The surface this antibody Fv covers on its target, a bacterial toxin, runs from an acidic strand near the N-terminus, across a largely nonpolar helix and loop, to a helix near the C-terminus.

Target sequence: MTGPEIEFEWDDAKSDACFEERGFDFEYAAQIFLGPVLQKPDDRKEYGEPRIRAAGLIEGIPFMVVYTVRGTCLRIISARKMHRKEWIKWQN

Starting design: VH: QVQLQQSGPRLVRPSQTLSLTCAISGDSVDSDSGEWSWIRQSPSRGLEWLGRTLYFFKWFDDYAVSVKSRITVNPDTSRNQFTLQLNSVTPEDTALYYCARGPGYRRRWIGGLDYWGQGTLVTVSS VL: QSALTQPASVSGSPGQSITISCTGTSSKRYRIFKVSWYQQHPDKAPKVLLYEVSKRPSGVSSRFSGSKSGNTASLTISGLQAEDQADYHCSSPFPGNPGVFGGGTKLTVL

Modelled complex:
């Protein structure tokens, strides 16, 4: 079998909370990684491990996913829809 | 109306670089309407996606893990084409090679290679 | 096979319905799975039949339908015809890869 394989992981309670609050879970938000993502380091705080902010589209709707790399896994920490103006600024 | 026309050598010696070209008509390699892939097929392994290039505010390249250390896919906007380079080939790289277009991100769907080149059988032998 | 498993072969008689399965076999957690299906006749390039599990491109017969349950997608061909004899490939996008392919299924029309 060929092709890159990337695993995802997350705290199930956080994913469930995202679904209850925002109407989507982390499995849904992970779809941004099926295409190109515009990424920046998340250096707003000292997190004890590197965090990355990734912006991408799901069916034309921009999402922001914060994740960290743990071995061969991308651990999703948080996810939200992006406001249109935020998305435009992120492309720069 | 999109057409993909392949070209390149059909015989390559072990340890050399396999190079193929896919010329695009009816679309542009840097358009947001497509992403541009190379796939190969052999009797023993079936279809294998190798890599892609696409333009989304900048160029993105992604490669299959199995070939990532040896592969490059390059767009050429001036000639409206994209190329495959696979370094250090062995007889295991003998296959029928295809280029194909997938959906660009403005098309709102994922997957589905809707236009394919005619195929190029590449033999790697001494 | 590693990421997508298909049966090696299936067969059916004209007029019957047949189903070809495509199962994600990765040991990886939370795999994303939006399957496409391709038909390939001998000596020809693959032709897309379905994308995003069940969507048909213009010009593809409604005899081809798709579904997904859990980590298994299915292609169903109803009203089987002789010209349906071909190889069928599933593929699923993964991060950084627009289409990982299954091993393919040879359909024989009896």
């Amino acid at each position: 079998m060929t092709g890159p394989e990337i695993e995802f992981e997350w705290d199930d309670a956080k994913s469930d909370a995202c679904f209850e609050e925002r109407g989507f879970d982390f499995e849904y938000a992970a779809q941004i990684f099926l295409g190109p993502v515009l990424q920046k380091p998340d250096d707003r705080k000292e997190y004890g491990e590197p965090r990355i902010r990734a912006a991408g589209l799901i069916e034309g709707i921009p999402f922001m996913v914060v994740y960290t790399v743990r071995g061969t896994c991308l651990r999703i920490i948080s996810a939200r829809k992006m406001h249109r103006k935020e998305w435009i600024k992120w492309q720069n | 109306q999109v057409q993909l026309q392949q070209s390149g050598p059909r015989l390559v010696r072990p340890s050399q670089t396999l190079s193929l070209t896919c010329a695009i008509s009816g679309d542009s390699v840097d358009s947001d309407s497509g992403e541009w892939s190379w796939i190969r097929q052999s009797p023993s392994r079936g279809l294998e996606w190798l890599g892609r290039t696409l333009y989304f505010f900048k160029w993105f390249d992604d490669y299959a893990v199995s070939v990532k250390s040896r592969i490059t896919v390059n767009p050429d906007t001036s000639r409206n084409q994209f190329t495959l380079q696979l370094n250090s080939v062995t007889p295991e790289d003998t296959a029928l090679y295809y280029c194909a277009r997938g959906p660009g991100y403005r098309r709102r769907w994922i997957g589905g290679l809707d236009y394919w080149g005619q195929g190029t059988l590449v033999t790697v032998s001494s | 096979q590693s990421a997508l498993t298909q049966p090696a072969s299936v067969s059916g008689s004209p007029g019957q319905s047949i189903t070809i399965s495509c199962t994600g076999t990765s040991s990886k957690r939370y795999r994303i799975f939006k399957v496409s299906w391709y038909q390939q006749h001998p000596d020809k390039a693959p032709k897309v039949l379905l994308y995003e599990v069940s969507k048909r491109p213009s010009g593809v017969s409604s005899r081809f339908s798709g579904s997904k349950s859990g980590n298994t997608a299915s292609l169903t061909i109803s009203g089987l015809q002789a010209e349906d004899q071909a190889d069928y490939h599933c593929s699923s996008p993964f991060p950084g890869n627009p289409g990982v392919f299954g091993g393919g299924t040879k359909l024989t029309v009896l």

Binder residues carry H: or L: for the heavy or light chain, target residues have no prefix, and numbering is sequential along each chain. All structures and binding outcomes here are computed predictions, untested by experiment. Each mutant is made from the best design so far and compared with it.

L:R29K changes a CDR-L1 arginine that only grazes Glu7 and Phe8. Should it be made, recognition of the target is predicted to stay about the same, so it is not carried forward. The lysine forms a salt bridge with Asp12, and L:Ser26 gains a hydrogen bond to Glu7, but these contacts bring no clear advantage. Either positive side chain seems acceptable beside this acidic stretch.

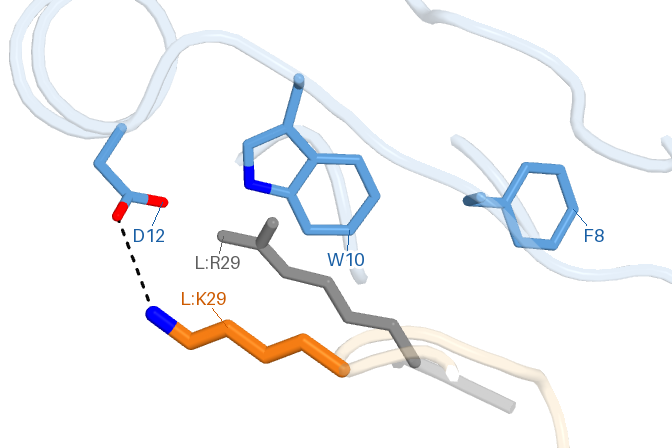
L:R29K is shown with Phe8, Trp10 and Asp12, the old side chain in gray, the new in orange and target residues in blue. These views use one predicted model apiece and draw its polar contacts as dashes; the text goes by what most predictions agree on, which may be fewer bonds.

L:K28Y replaces the neighboring lysine, which brushes Glu7. Relative to the best design so far, it seems to strongly disfavor complex formation in the model. No reliable binding pose emerges, so contacts cannot explain the result. Lost charge attraction or poor room for the ring are both plausible.

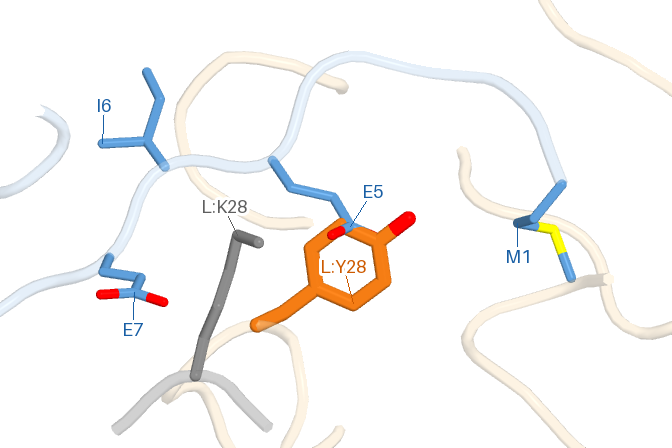
L:K28Y is overlaid on the earlier pose beside Glu5, Ile6 and Glu7.

H:F57P alters a CDR-H2 phenylalanine that rests against Gln91. Once it is introduced, the predicted interaction weakens. Proline still meets Gln91, but the binder shifts on the target. Its short reach and constrained backbone probably suit this site less well than an aromatic ring.

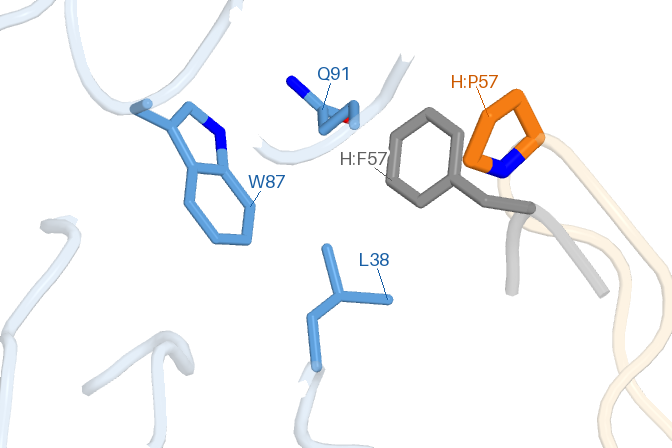
H:F57P is shown with Leu38, Trp87 and Gln91.

H:R52W/H:F60D changes an arginine lightly touching Leu34 and Gly35 and a phenylalanine lying against Pro36, Val37 and Leu38, both in CDR-H2. Predicted affinity for the target: much worse. The model finds no dependable placement for the binder. Aspartate would put a charge on a nonpolar patch and tryptophan might crowd the interface, but their effects cannot be separated.

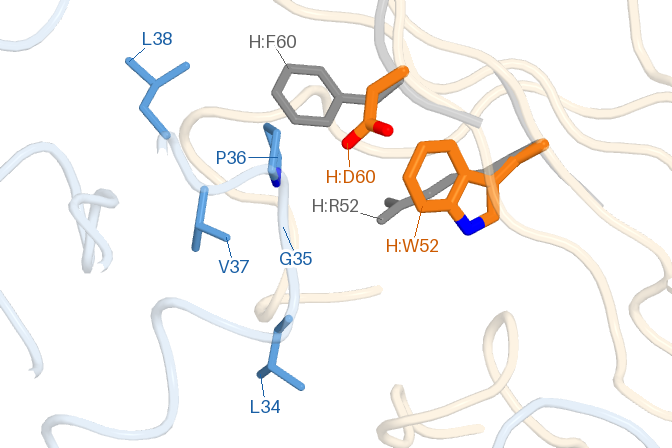
H:R52W/H:F60D is overlaid on the earlier pose along Leu34 to Leu38.

H:F60N/L:S26D replaces the same phenylalanine, along with a CDR-L1 serine that has no consistent target contact. As a result, predicted affinity falls sharply, and no convincing complex forms. Losing the ring over Pro36 and Leu38 is the likelier cause, although the new aspartate could also be repelled by the acidic strand.

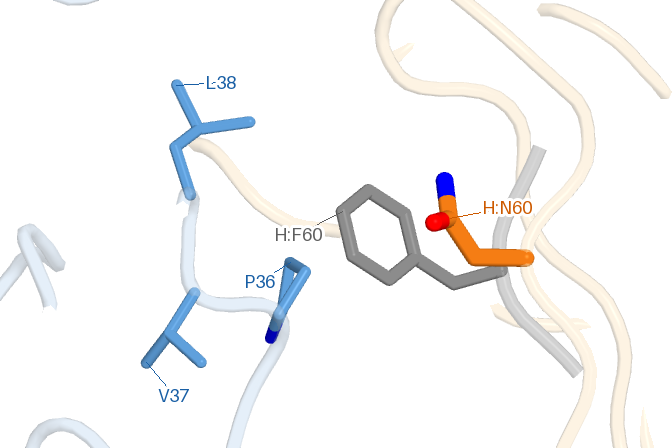
H:F60N is overlaid on the earlier pose beside Pro36, Val37 and Leu38.

H:R52K/L:P95E changes the arginine near Leu34 and Gly35 and a CDR-L3 proline nestled among Ile6, Phe8 and Phe33. As I read the prediction, this is a large loss for binding. The pose becomes uncertain. Glutamate among those hydrophobic residues looks more disruptive than exchanging one positive side chain for another, though neither mutation is tested alone.

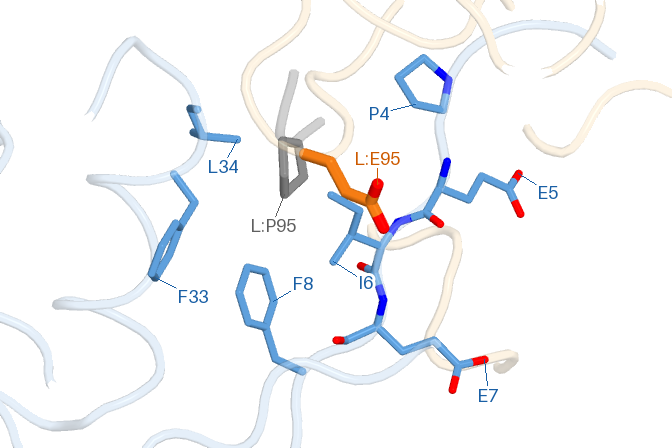
L:P95E is overlaid on the earlier pose near Ile6, Phe8 and Phe33.

H:F56M replaces a CDR-H2 phenylalanine that contacts Pro36, Leu57 and Trp87. Should it be made, recognition is expected to improve, and this mutant becomes the best design so far. Methionine keeps the same partners. Elsewhere, H:Arg52 gains a hydrogen bond to the Leu34 backbone, and H:Tyr105 trades its Pro36 contact for a backbone hydrogen bond with Gly60. A flexible hydrophobic side chain may let the surrounding loops settle more favorably.

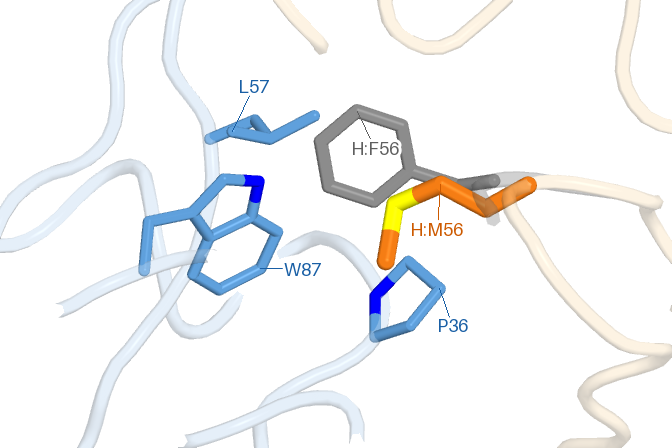
H:F56M is shown with Pro36, Leu57 and Trp87, the old binder overlaid on the new pose.

H:Y105F/L:F94E changes that CDR-H3 tyrosine, which touches Leu57 as well as bonding to Gly60, and a CDR-L3 phenylalanine resting on Pro4. Relative to the best design so far, the pair is predicted to strongly disfavor complex formation. No trustworthy pose results. Phenylalanine could still make the tyrosine's backbone bond, so suspicion falls more on the glutamate near the acidic N-terminal stretch, though the lost hydroxyl may matter too.

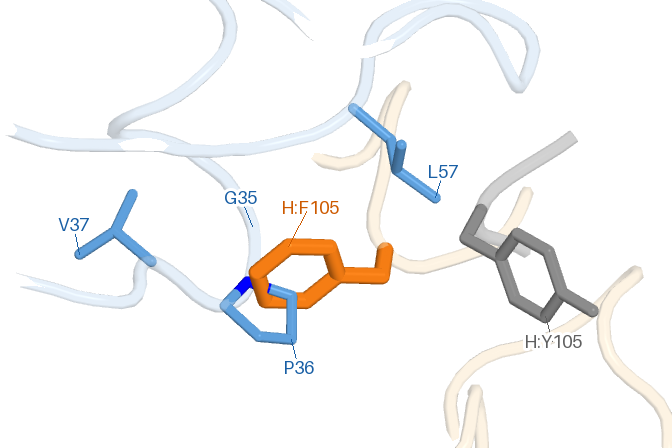
H:Y105F is overlaid on the earlier pose near Pro36 and Leu57.

L:R29Y/L:Y30R swaps an arginine lying against Glu7 with a tyrosine that has no stable contact in the current model. Once the swap is introduced, the modelled interaction weakens. L:Tyr29 contacts Glu7 and Phe8 and hydrogen bonds to the Ile6 and Phe8 backbone, while L:Arg30 just reaches Glu27. The binder shifts, gaining other light-chain contacts, including a salt bridge from L:Arg31 to Asp25. However, H:Met56 loses Leu57 and H:Tyr105 loses its bond to Gly60, which may outweigh those gains.

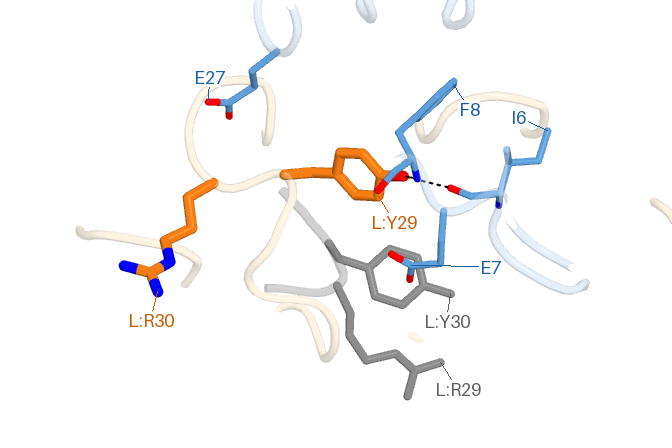
L:R29Y/L:Y30R is shown with Ile6, Glu7, Phe8 and Glu27, the old binder overlaid on the new pose.

H:R52W/H:R108L replaces the arginine bonded to the Leu34 backbone and a CDR-H3 arginine leaning on Glu59. Computed affinity for the target: far lower. The binder has no well-defined position. Both mutants containing H:R52W fare this way, which casts doubt on the tryptophan, but leucine beside a charged glutamate may contribute.

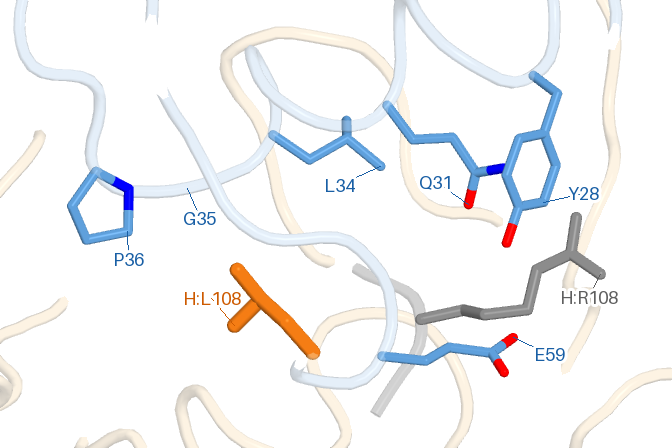
H:R108L is shown with Gln31, Leu34 and Glu59.

H:R108S/H:I110F changes the same arginine at Glu59 and a CDR-H3 isoleucine that scarcely reaches Gln31 and Leu34. As a result, predicted affinity increases, and both mutations are carried forward. Phenylalanine sits firmly against Gln31 and Leu34, while serine only skims Glu59. L:Arg31 gains a salt bridge with Glu7, and H:Arg52 loses its bond to Leu34. The larger ring probably fills space that isoleucine leaves open, although the credit belongs to the pair.

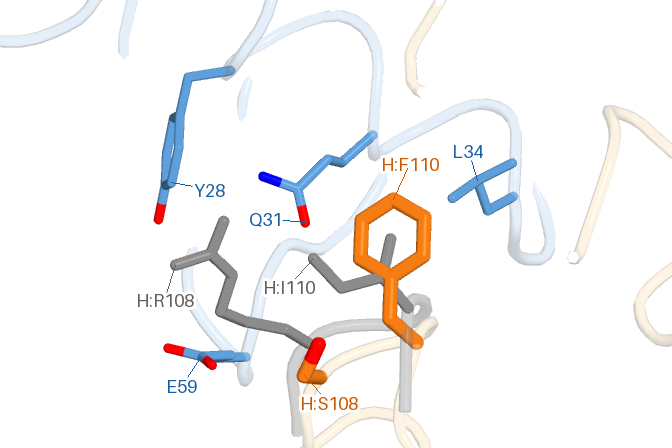
H:R108S/H:I110F is shown with Tyr28, Gln31, Leu34 and Glu59.

H:F57N/H:R107D replaces a phenylalanine now contacting Leu38, Trp87 and Gln91 and a CDR-H3 arginine at the fringe of Glu59. The way I see it, this is a large predicted loss for binding. Asparagine hydrogen bonds to Gln91 but gives up Leu38 and Trp87, and aspartate grazes Glu59 and Gly60. The pose moves, separating L:Tyr30 from Trp10 and Asp12 and breaking the L:Arg31 salt bridge. Lost hydrophobic contact and repulsion from Glu59 could both contribute.

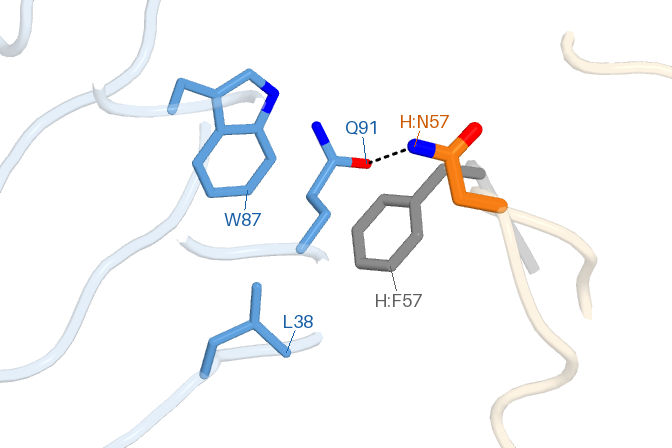
H:F57N is shown with Leu38, Trp87 and Gln91.

L:Y30K/L:R31K changes the tyrosine, which now lies along Phe8, Glu9, Trp10 and Asp12 with hydrogen bonds to Asp12 and the Phe8 backbone, and the arginine paired with Glu7. Once these are introduced, the predicted interaction strengthens, giving a new best design so far. L:Lys30 keeps the backbone bond and the contacts with Phe8 and Trp10, and forms a salt bridge with Asp12. L:Lys31 retains the Glu7 salt bridge, and both it and L:Arg29 settle against that glutamate. Better charge matching along the strand probably explains the pair's advantage.

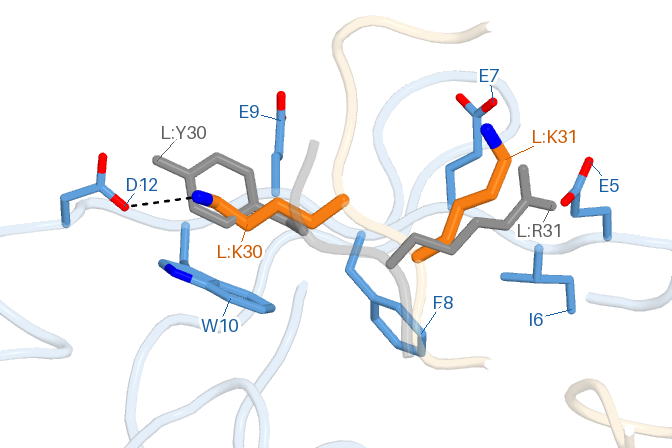
L:Y30K/L:R31K is shown with Glu7, Phe8, Glu9, Trp10 and Asp12.

H:S108I/L:I32V alters the serine skimming Glu59 and a CDR-L1 isoleucine seated against Phe8, Ala30 and Leu34. As a result, computed affinity drops steeply. There is no reliable pose to show why. Valine may underfill the hydrophobic site, or the branched isoleucine may disturb CDR-H3.

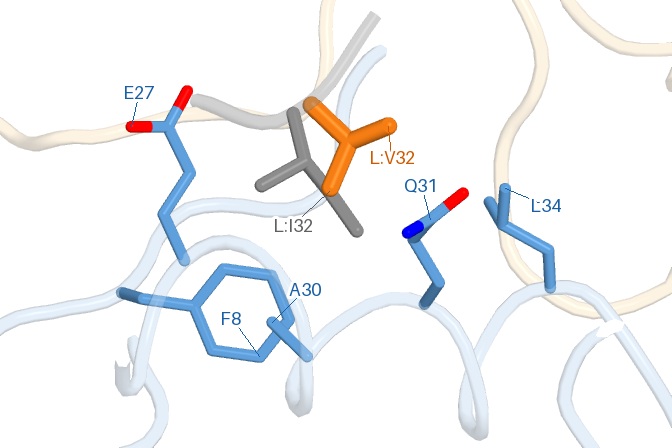
L:I32V is shown with Phe8, Ala30 and Leu34.

H:F57Q/L:R29S replaces the phenylalanine on Leu38, Trp87 and Gln91 and an arginine that now touches Glu7 and Cys73 and forms a salt bridge with Glu9. I read the prediction as a large loss for binding. Glutamine hydrogen bonds to Gln91 and serine to Glu7, but each loses its other partners. L:Lys30 also stops packing against Phe8, and L:Lys31 loses its salt bridge. The new hydrogen bonds apparently cannot repay the lost hydrophobic and charge contacts.

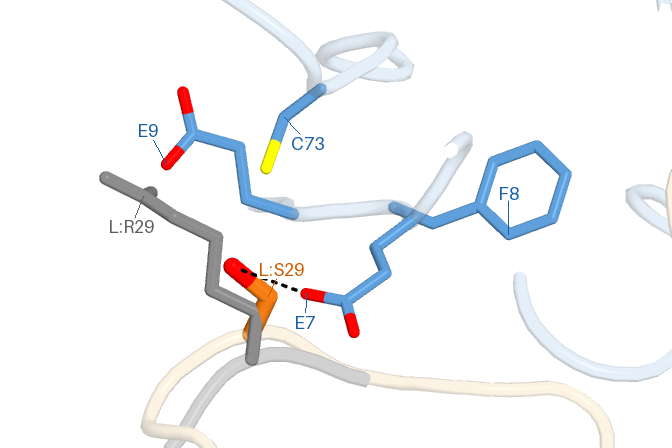
L:R29S is shown with Glu7, Phe8, Glu9 and Cys73.

The best design overall carries H:F56M/H:R108S/H:I110F/L:Y30K/L:R31K. It has a well-defined modelled interface and is predicted to bind far better than the start.

Final design: VH: QVQLQQSGPRLVRPSQTLSLTCAISGDSVDSDSGEWSWIRQSPSRGLEWLGRTLYMFKWFDDYAVSVKSRITVNPDTSRNQFTLQLNSVTPEDTALYYCARGPGYRRSWFGGLDYWGQGTLVTVSS VL: QSALTQPASVSGSPGQSITISCTGTSSKRKKIFKVSWYQQHPDKAPKVLLYEVSKRPSGVSSRFSGSKSGNTASLTISGLQAEDQADYHCSSPFPGNPGVFGGGTKLTVL

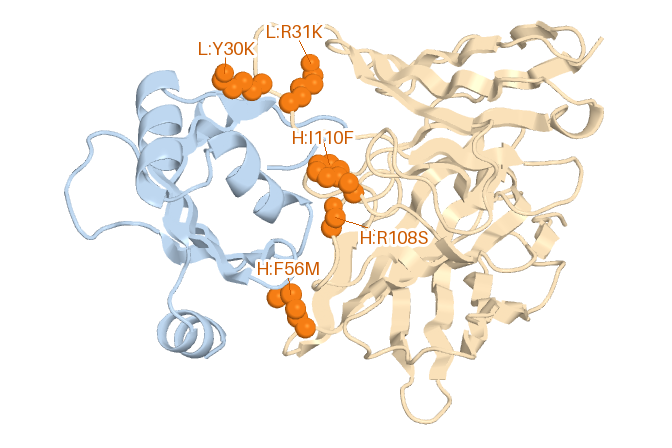
The whole final complex is shown with the target in pale blue, the binder in pale orange and side chains that differ from the start as orange spheres.

The predictions favor a binder that covers the target's nonpolar surface with hydrophobic side chains. In CDR-H2, flexible H:Met56 fits against Pro36, Leu57 and Trp87, aromatic H:Phe57 spans Leu38, Trp87 and Gln91, and H:Phe60 covers Pro36 and Leu38, with H:Leu54 also on Pro36. Around Leu34 and Phe8, the interface rests on the rings of H:Trp109 and H:Phe110 and the aliphatic L:Ile32 and L:Pro95, while L:Phe94 covers Pro4. Along the acidic stretch, the predictions favor positive side chains: L:Arg29 for Glu9, L:Lys30 for Asp12 and L:Lys31 for Glu7. Backbone hydrogen bonds from L:Lys30 to Phe8 and from H:Tyr105 to Gly60 accompany this arrangement.

The predictions disfavor proline in place of H:Phe57 and tyrosine in place of L:Lys28. On the weaker evidence of paired mutations, they also argue against polar replacements for H:Phe57 or H:Phe60, acidic residues at the CDR-L3 contacts, tryptophan in place of H:Arg52, bulky aliphatic groups in place of H:Ser108, and shortening L:Ile32. Added hydrogen bonds appear to be a poor trade when they cost hydrophobic coverage.